# Redesigning a minibinder against Streptococcus equi sortase

Target, sortase from Streptococcus equi: MSTPRNPNFYLRKNFYKEKSLSGTPFIGEGLSPNAKSFIVYAHNMKNGSMFGTLEEYENEEYRNDHRYVYFTTTDEERVYEVVAAFRVMLDGLSFGYYNYCGDWTKEEFNRYFERVFDLSVYDKKEPVSYDNQIMTLSTCSSFIEKERFVVVTKRVR

Starting binder, 67 residues: MYEFALIKMEDGNGNDVYLPVLYEDGVMLYALAGTNSEQLLDQIDRLPISDEWREEAKRFVREAFAQ

Backbone model:
């Protein structure tokens, strides 16, 4: 019986490579895109327009019109469908979405989506399955901002 | 081992936005964002990474935009 102990263990390795811009530990960053669940943080390095793109998903009609996010490597092209979007405070009291990554168990998957759909701004609840690989896109905070906008996607291709 | 991915989505005006993601040993270390290869290559030049990694990342971006 040699199951991985804690998916969050891999987050500590990523911490050593990051310039600690905020000075706080960063959880969920950089887990393998081959894990059952992984998170991509979209840094607002220059106040670029990119962060406005992610926050557009707060509008459900926008999600319906821009449903797919493409993920391409040297070996494959993946298609992810947006299923939820929400805002959350990174204050230690709110939903710790960043803890839900790696080769998670079905129990962790169920807890994640219970909270995700409770917080989602969408009226329609898109179906998800434990068999779907999940890619979560998150804004990263500036040094003083604690709010995150989070877009959850499921792999469909 | 160095791995790369390109995320593509649209902005609110219907223009493509690209996020190259750079991985080392399965861990995401950098995510970039831009609307064209020139912006992305400039960002790669600013990363605190080895020359070898930088050249591989730039090649990945150039190939992704070569269509």
């Amino acid at each position: 019986m040699s199951t991985p102990r804690n998916p969050n263990f891999y987050l500590r390795k990523n911490f050593y490579k990051e310039k600690s811009l905020s000075g706080t530990p960063f959880i969920g960053e950089g887990l393998s895109p081959n894990a059952k669940s992984f998170i991509v943080y979209a840094h607002n390095m220059k106040n670029g327009s990119m962060f406005g793109t992610l926050e557009e998903y707060e509008n459900e009609e926008y999600r319906n019109d821009h449903r797919y996010v493409y993920f391409t490597t040297t070996d494959e092209e993946r298609v992810y469908e947006v299923v939820a979007a929400f805002r959350v405070m990174l204050d230690g009291l709110s939903f710790g979405y960043y803890n839900y990554c790696g080769d998670w168990t079905k129990e962790e998957f169920n807890r994640y989506f219970e909270r995700v759909f409770d917080l989602s701004v969408y009226d329609k609840k898109e179906p998800v399955s434990y068999d779907n690989q999940i890619m979560t896109l998150s804004t990263c905070s500036s040094f003083i901002e604690k709010e995150r906008f989070v877009v959850v996607t499921k792999r469909v291709r | 081992m160095y791995e790369f991915a390109l995320i593509k989505m649209e902005d609110g005006n219907g223009n493509d936005v690209y996020l190259p993601v750079l991985y080392e040993d399965g861990v995401m270390l950098y995510a970039l964002a831009g609307t064209n290869s020139e912006q992305l290559l400039d960002q790669i030049d600013r990363l605190p990474i080895s020359d070898e990694w930088r050249e591989e990342a730039k090649r990945f971006v150039r190939e992704a935009f070569a269509q």

The binder's first strand paired with the target's strand at Y70 to T72. Nearby, the target offered hydrophobic side chains (V40, M50, L54, F71) and more polar ones (Y62, H66). All structures, and all verdicts on whether a swap helped binding, came from computation rather than measurement. Each round was compared with the reference, the best design up to that point.

## Round 1: I7W

Assuming the binder acquired I7W, the complex was predicted to be far less stable. In the first strand, I7 had rested against target V40 and F71, whereas tryptophan left no reliable bound arrangement. Its large, rigid ring probably could not fit beside the paired strands. Isoleucine stayed.

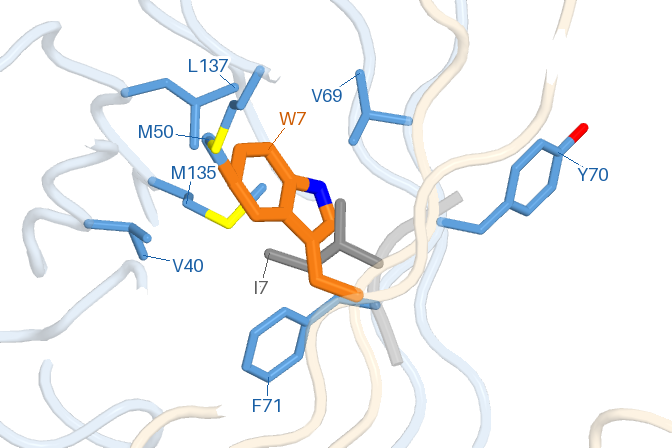
I7W near target V40 and F71, with the old side chain in gray, the new one in orange and target residues in blue. Dashes in these pictures mark polar contacts in a single prediction; the discussion ignores those that don't recur across predictions.

## Round 2: L6A+L29I

With L6A+L29I, predicted affinity fell, and neither swap was kept. Binder position 6, in the first strand, retained its backbone hydrogen bond to target T72. In the third strand, L29 had leaned on target K17, but isoleucine made no lasting contact. Either that loss or the trimming of L6 could have been responsible.

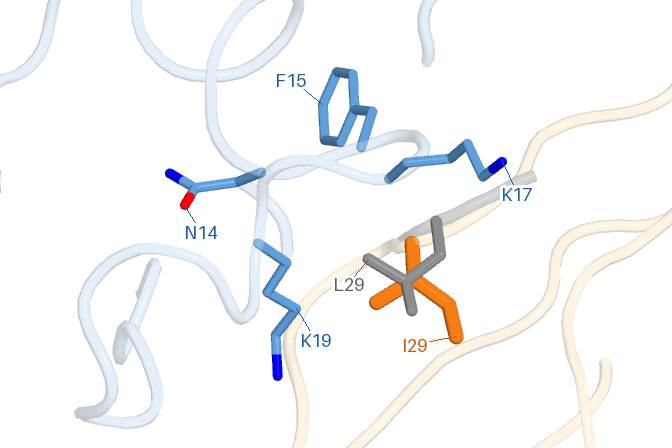
L29I with target N14, F15, K17 and K19.

## Round 3: L29Q

L29Q was worth a look, because it improved predicted binding. The binder gave up leucine's contact with target K17, and glutamine only grazed target K19, so the contacts did not explain the gain. A polar amide may suit this lysine-rich edge better than leucine or isoleucine. This design became the reference.

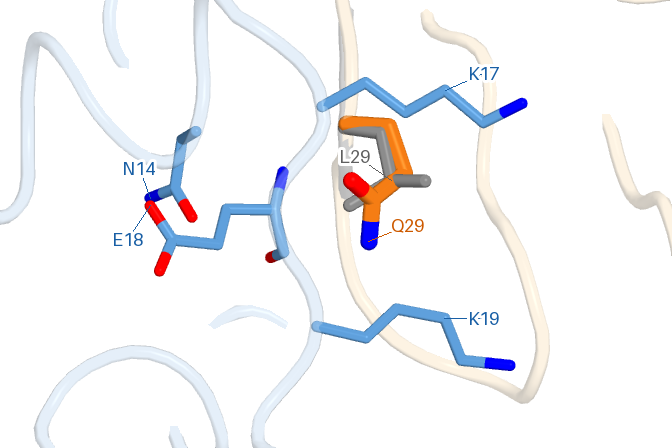
L29Q with target K17, E18 and K19.

## Round 4: I7V

Predicted binding with I7V worsened, so I7 remained. Valine, one carbon shorter, still reached target F71 but no longer V40. Binder L19 picked up target A42, while binder M28 lost target Y41. Taken with the tryptophan result, this suggested a hydrophobic space closely matched to isoleucine.

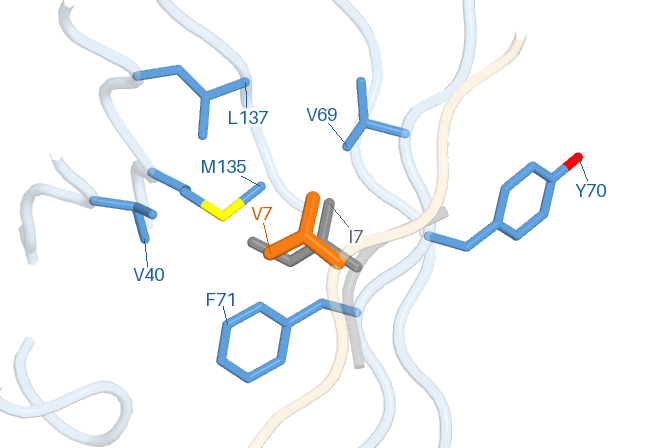
I7V with target V40, V69 and F71.

## Round 5: A5N

Introducing A5N into the binder sharply lowered its predicted affinity. Asparagine touched target F71 from the first strand, as alanine had, but the binder shifted and its L19 came away from target M50. A larger, polar group was probably a poor fit against the aromatic ring. Alanine was retained.

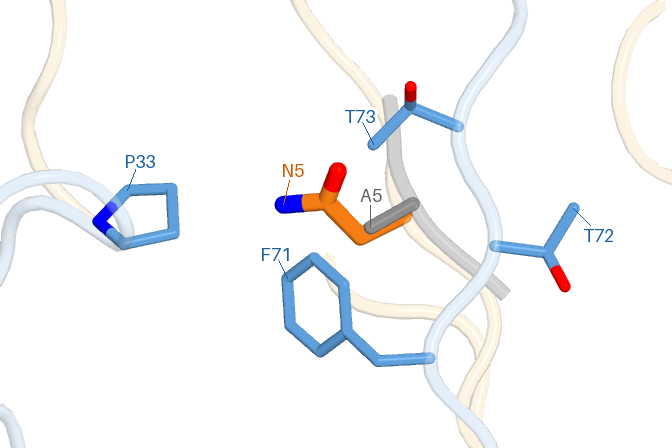
A5N with target P33, F71 and T73.

## Round 6: E10R+A33R

E10R+A33R was likely a large setback, and was dropped. In the binder's first strand, R10 preserved the backbone hydrogen bond to target Y62 and still lay against H66, but lacked glutamate's hydrogen bond to that histidine. In the third strand, A33 had sat against target M50, whereas arginine merely skimmed S49 through T53.

Binder D11 gained target T53, and binder L19 lost M50. Charge reversal at position 10 and a bulky cation beside the methionine were both plausible causes.

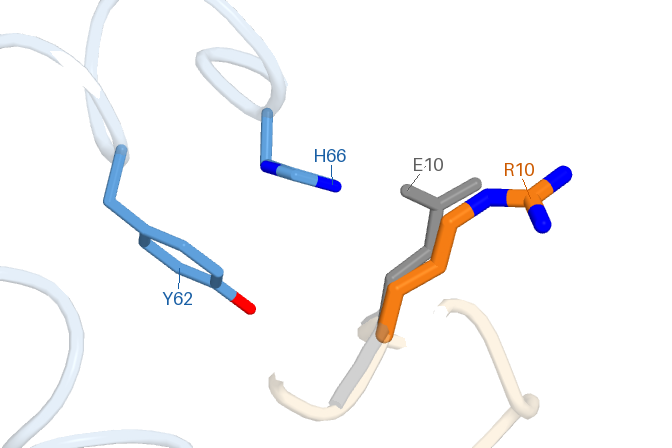
E10R with target Y62 and H66.

## Round 7: D25F

Assuming the binder acquired D25F, the complex was expected to be about as stable as before. Neither side chain held a contact from this loop, so the new ring apparently found nothing to bury against. The binder shifted, its V27 gaining target L31 and its F60 losing target T73. The reference was unchanged.

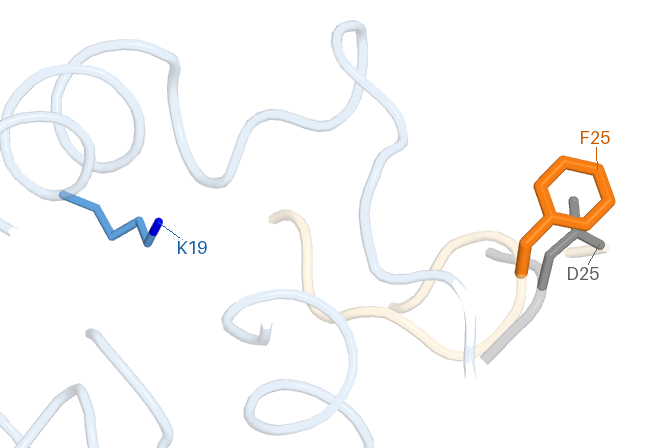
D25F with target K19.

## Round 8: G12P+E38Q

With G12P+E38Q, predicted affinity rose, giving a new reference. Binder G12, in the loop after the first strand, had only brushed target E56 and Y62; proline settled against both as the binder repositioned. Position 38, in the first helix, had no persistent contact either way.

Replacing glycine may have steadied the loop and added surface, though removing the helix's negative charge could also have contributed.

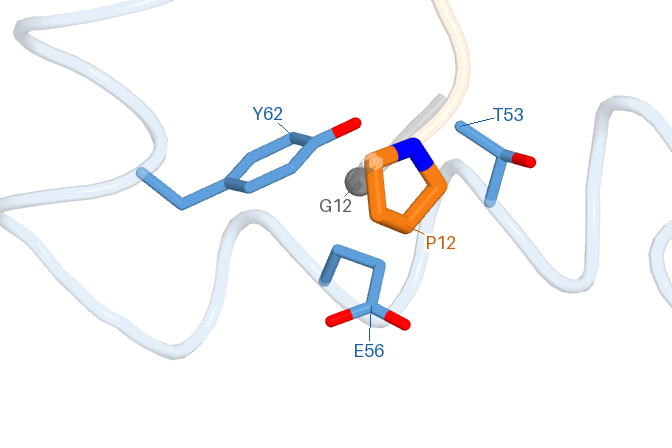
G12P with target T53, E56 and Y62.

## Round 9: K8R+Q43N

K8R+Q43N was worth a look, though it barely moved predicted binding and was not kept. Like lysine, R8 in the first strand made a backbone hydrogen bond with target Y70 and lay against that residue, a role either long side chain could plausibly fill. Binder position 43, in the first helix, engaged the target with neither amide.

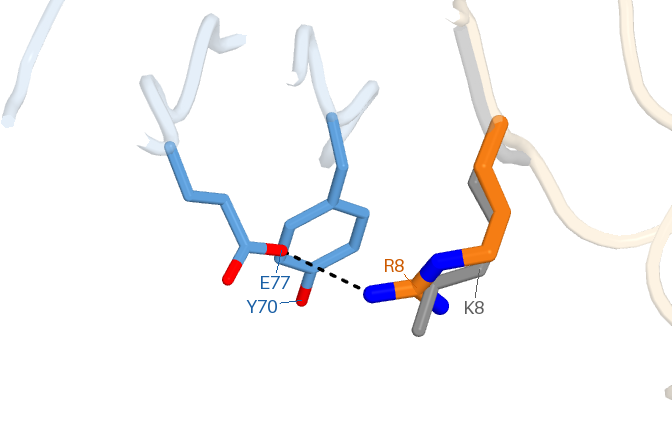
K8R with target Y70 and E77.

## Round 10: K8R+L47V

Predicted binding with K8R+L47V worsened greatly, and the pair was discarded. Binder R8 kept its hold on target Y70 and even added a salt bridge to target E77. Loop position 47 had no stable target contact before or after, leaving the loss unexplained at the interface. Since R8 had been tolerated in round 9, suspicion fell on L47V, which may have disturbed the binder's own packing.

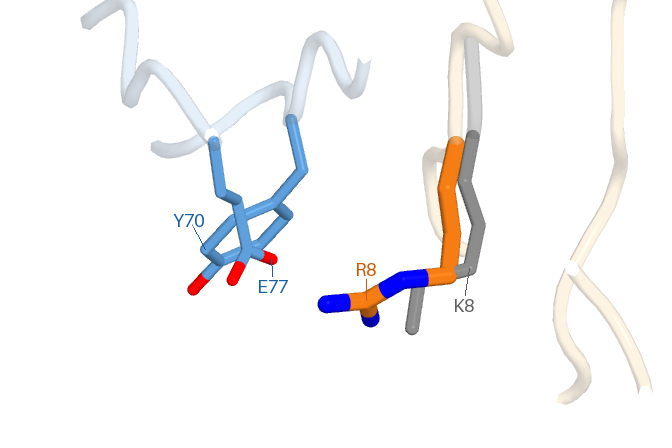
K8R beside target Y70 and E77.

## Round 11: L6Y+Y30D

Introducing L6Y+Y30D into the binder lowered its predicted affinity substantially, so neither was adopted. Y6 maintained the backbone hydrogen bond to target T72 and also pressed against that residue. In the third strand, binder Y30 had touched target G23, a contact aspartate lost.

The binder moved, its A5 gaining target T73 and its F60 losing target T74. Exchanging an aromatic ring for a short acid may have weakened the binder's sheet, but the swaps were not separated.

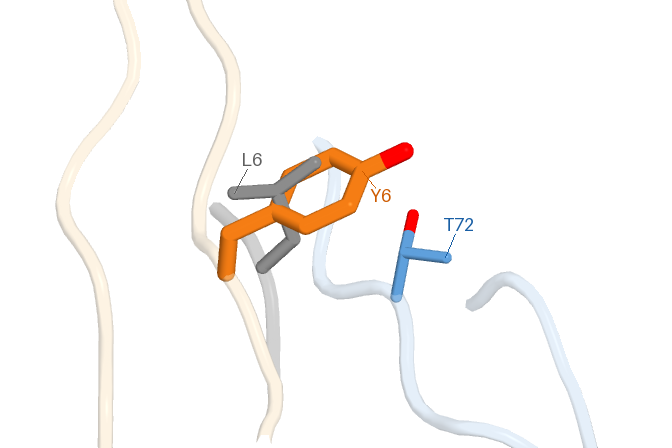
L6Y with target T72.

## Round 12: K8R+L19K

K8R+L19K was likely a major setback, and the reference stood. Binder R8 reproduced lysine's contacts with target Y70. In the second strand, K19 lay against target A42 and M50, just as leucine had. The partners were the same, but placing a charge among these nonpolar groups probably carried a cost in lost hydration.

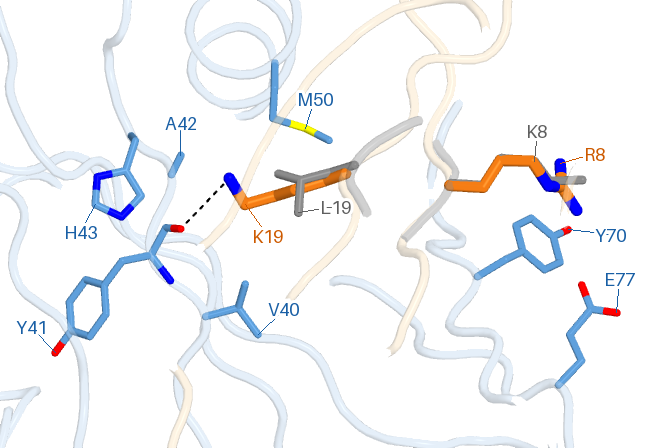
L19K and K8R with target A42, M50, Y70 and E77.

## Round 13: K8R

Assuming the binder acquired K8R alone, the complex was predicted to be about as stable as before. Backbone pairing and side-chain contact with target Y70 both persisted, and K8 stayed. This neutral result pointed to L47V and L19K as the sources of the losses in rounds 10 and 12.

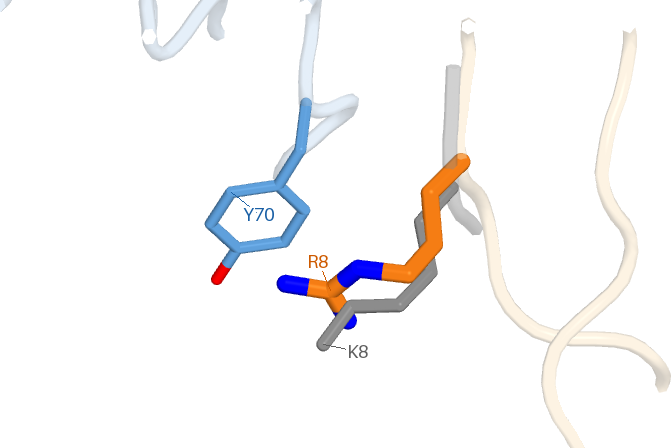
K8R with target Y70.

## Round 14: P20V+A33P

With P20V+A33P, predicted affinity rose, and both entered the reference. The binder shifted, and its third-strand position 33 exchanged alanine's contact with target M50 for proline's with target M45. Position 20, in the second strand, had no steady target partner in either form.

Proline offered a compact nonpolar surface to the methionine, while valine restored a backbone NH and generally favors strands. Either could have helped.

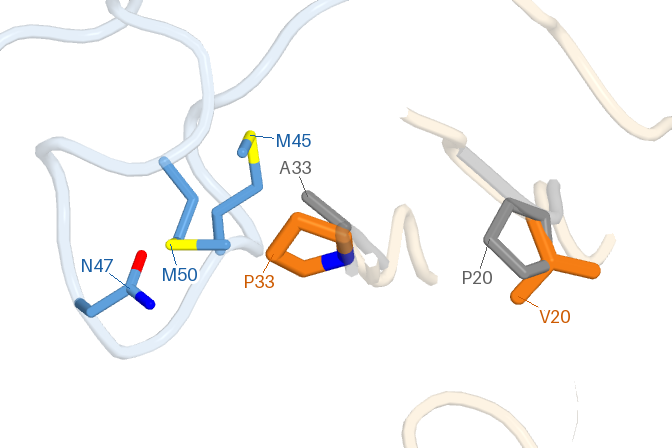
A33P and P20V with target M45, N47 and M50.

## Round 15: P12A+A31S

P12A+A31S was worth a look, though it left predicted binding about level and was not carried forward. Binder A12 traded proline's packing against target E56 and Y62 for a backbone hydrogen bond to Y62. In the third strand, S31 hydrogen-bonded to the backbone of target Y41, which alanine had scarcely reached. Binder L19 lost target F51. The gains and losses may have offset each other.

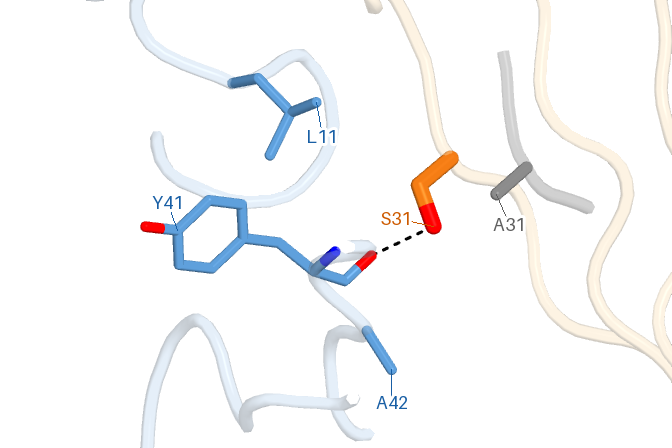
A31S with target L11, Y41 and A42.

## Round 16: Q43N

Predicted binding with Q43N held. Shortening this amide in the binder's first helix neither made nor broke a lasting target contact, in keeping with round 9. Q43 stayed.

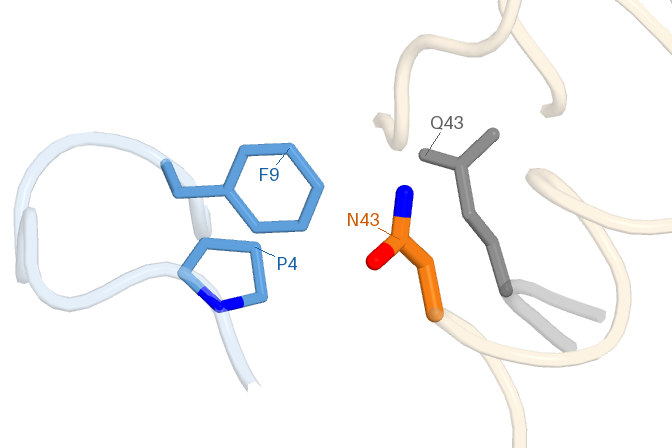
Q43N with target P4 and F9.

## Round 17: Q39E+Q43N

Introducing Q39E+Q43N into the binder kept its predicted affinity about the same. Neither first-helix position had engaged the target; afterward, E39 just grazed target N47 and N43 still had no partner. The added charge was probably too peripheral to matter, and the pair was set aside.

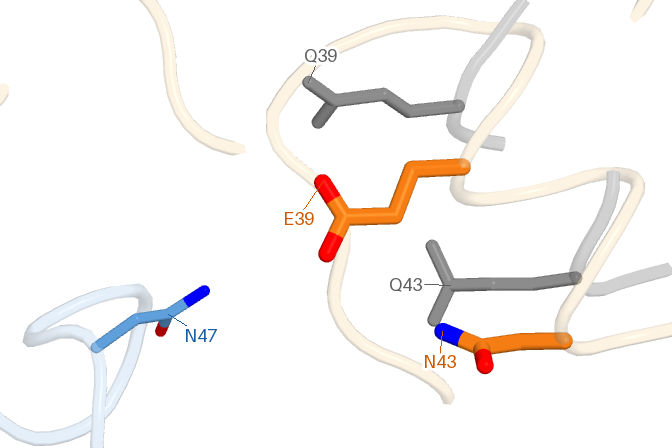
Q39E and Q43N with target N47.

## Round 18: K8R

K8R, now on the reference containing V20 and P33, was likely a wash. Arginine again matched lysine's backbone hydrogen bond and packing with target Y70, suggesting that the two were interchangeable here. Lysine was retained.

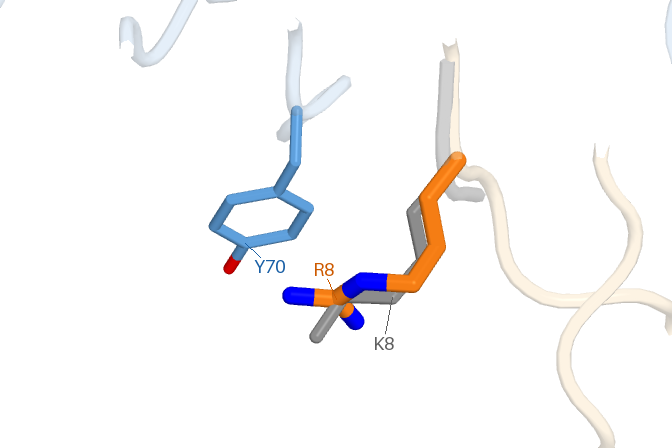
K8R next to target Y70.

## Round 19: A31S

Assuming the binder acquired A31S alone, the complex was expected to be about as stable as before, so A31 stayed. Serine again turned a faint contact with target Y41 into a hydrogen bond to its backbone, and the binder shifted. That bond may only have repaid the hydroxyl's lost contact with water. The result also implied that P12A had cost little in round 15.

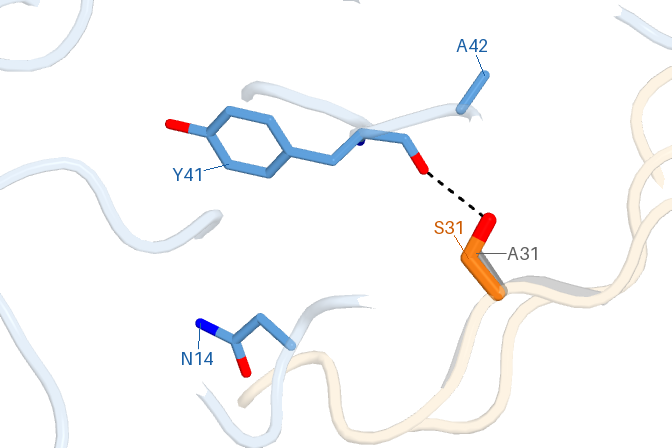
A31S with target N14, Y41 and A42, the old binder overlaid on the new pose.

## The resulting design

The best design came from round 14 and carried G12P+P20V+L29Q+A33P+E38Q. Its predicted binding was far better than the starting binder's, and its interface was modelled with confidence.

Final binder: MYEFALIKMEDPNGNDVYLVVLYEDGVMQYALPGTNSQQLLDQIDRLPISDEWREEAKRFVREAFAQ

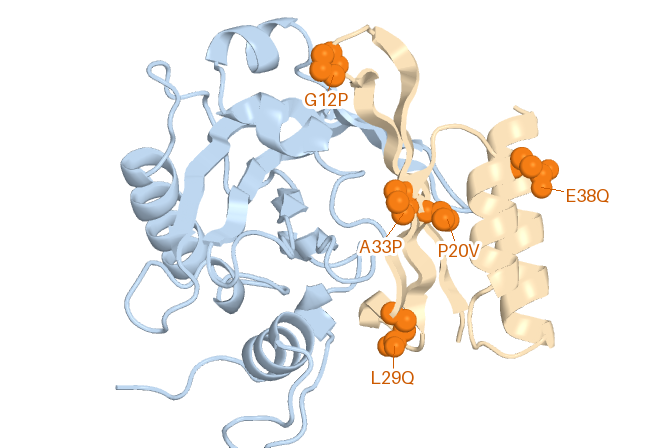
The whole final complex, with the target in pale blue, the binder in pale orange and side chains that differ from the start as orange spheres.

## What this target wants from a binder

The predictions favored a strand paired with the target's own, with backbone hydrogen bonds from binder L6 to target T72 and binder K8 to target Y70. Position 5 suited a small nonpolar residue against target F71, and position 7 suited isoleucine, spanning target V40 and F71. Position 8 accepted lysine or arginine. Binder M9, never varied, lay against target L54, Y57 and V69, and binder E10 met target Y62 and H66.

Around that strand, the models favored nonpolar packing: binder L19 on target F51, binder M28 on target V40 and Y41, and binder F60 on target T73 and T74. Glutamine was preferred at the polar edge, at binder position 29. Prolines at binder positions 12 and 33 met target E56 and Y62, and target M45, respectively. Each arrived with a second swap, however, and alanine also served at 12.

The predictions argued against resizing binder I7, putting asparagine at 5, placing a charge at 19, or shortening L47 despite its lack of target contact. E10R+A33R, L6Y+Y30D and L6A+L29I were disfavored as pairs. An extra hydrogen bond at binder position 31 and the swaps tried at 25, 39 and 43 brought no predicted gain.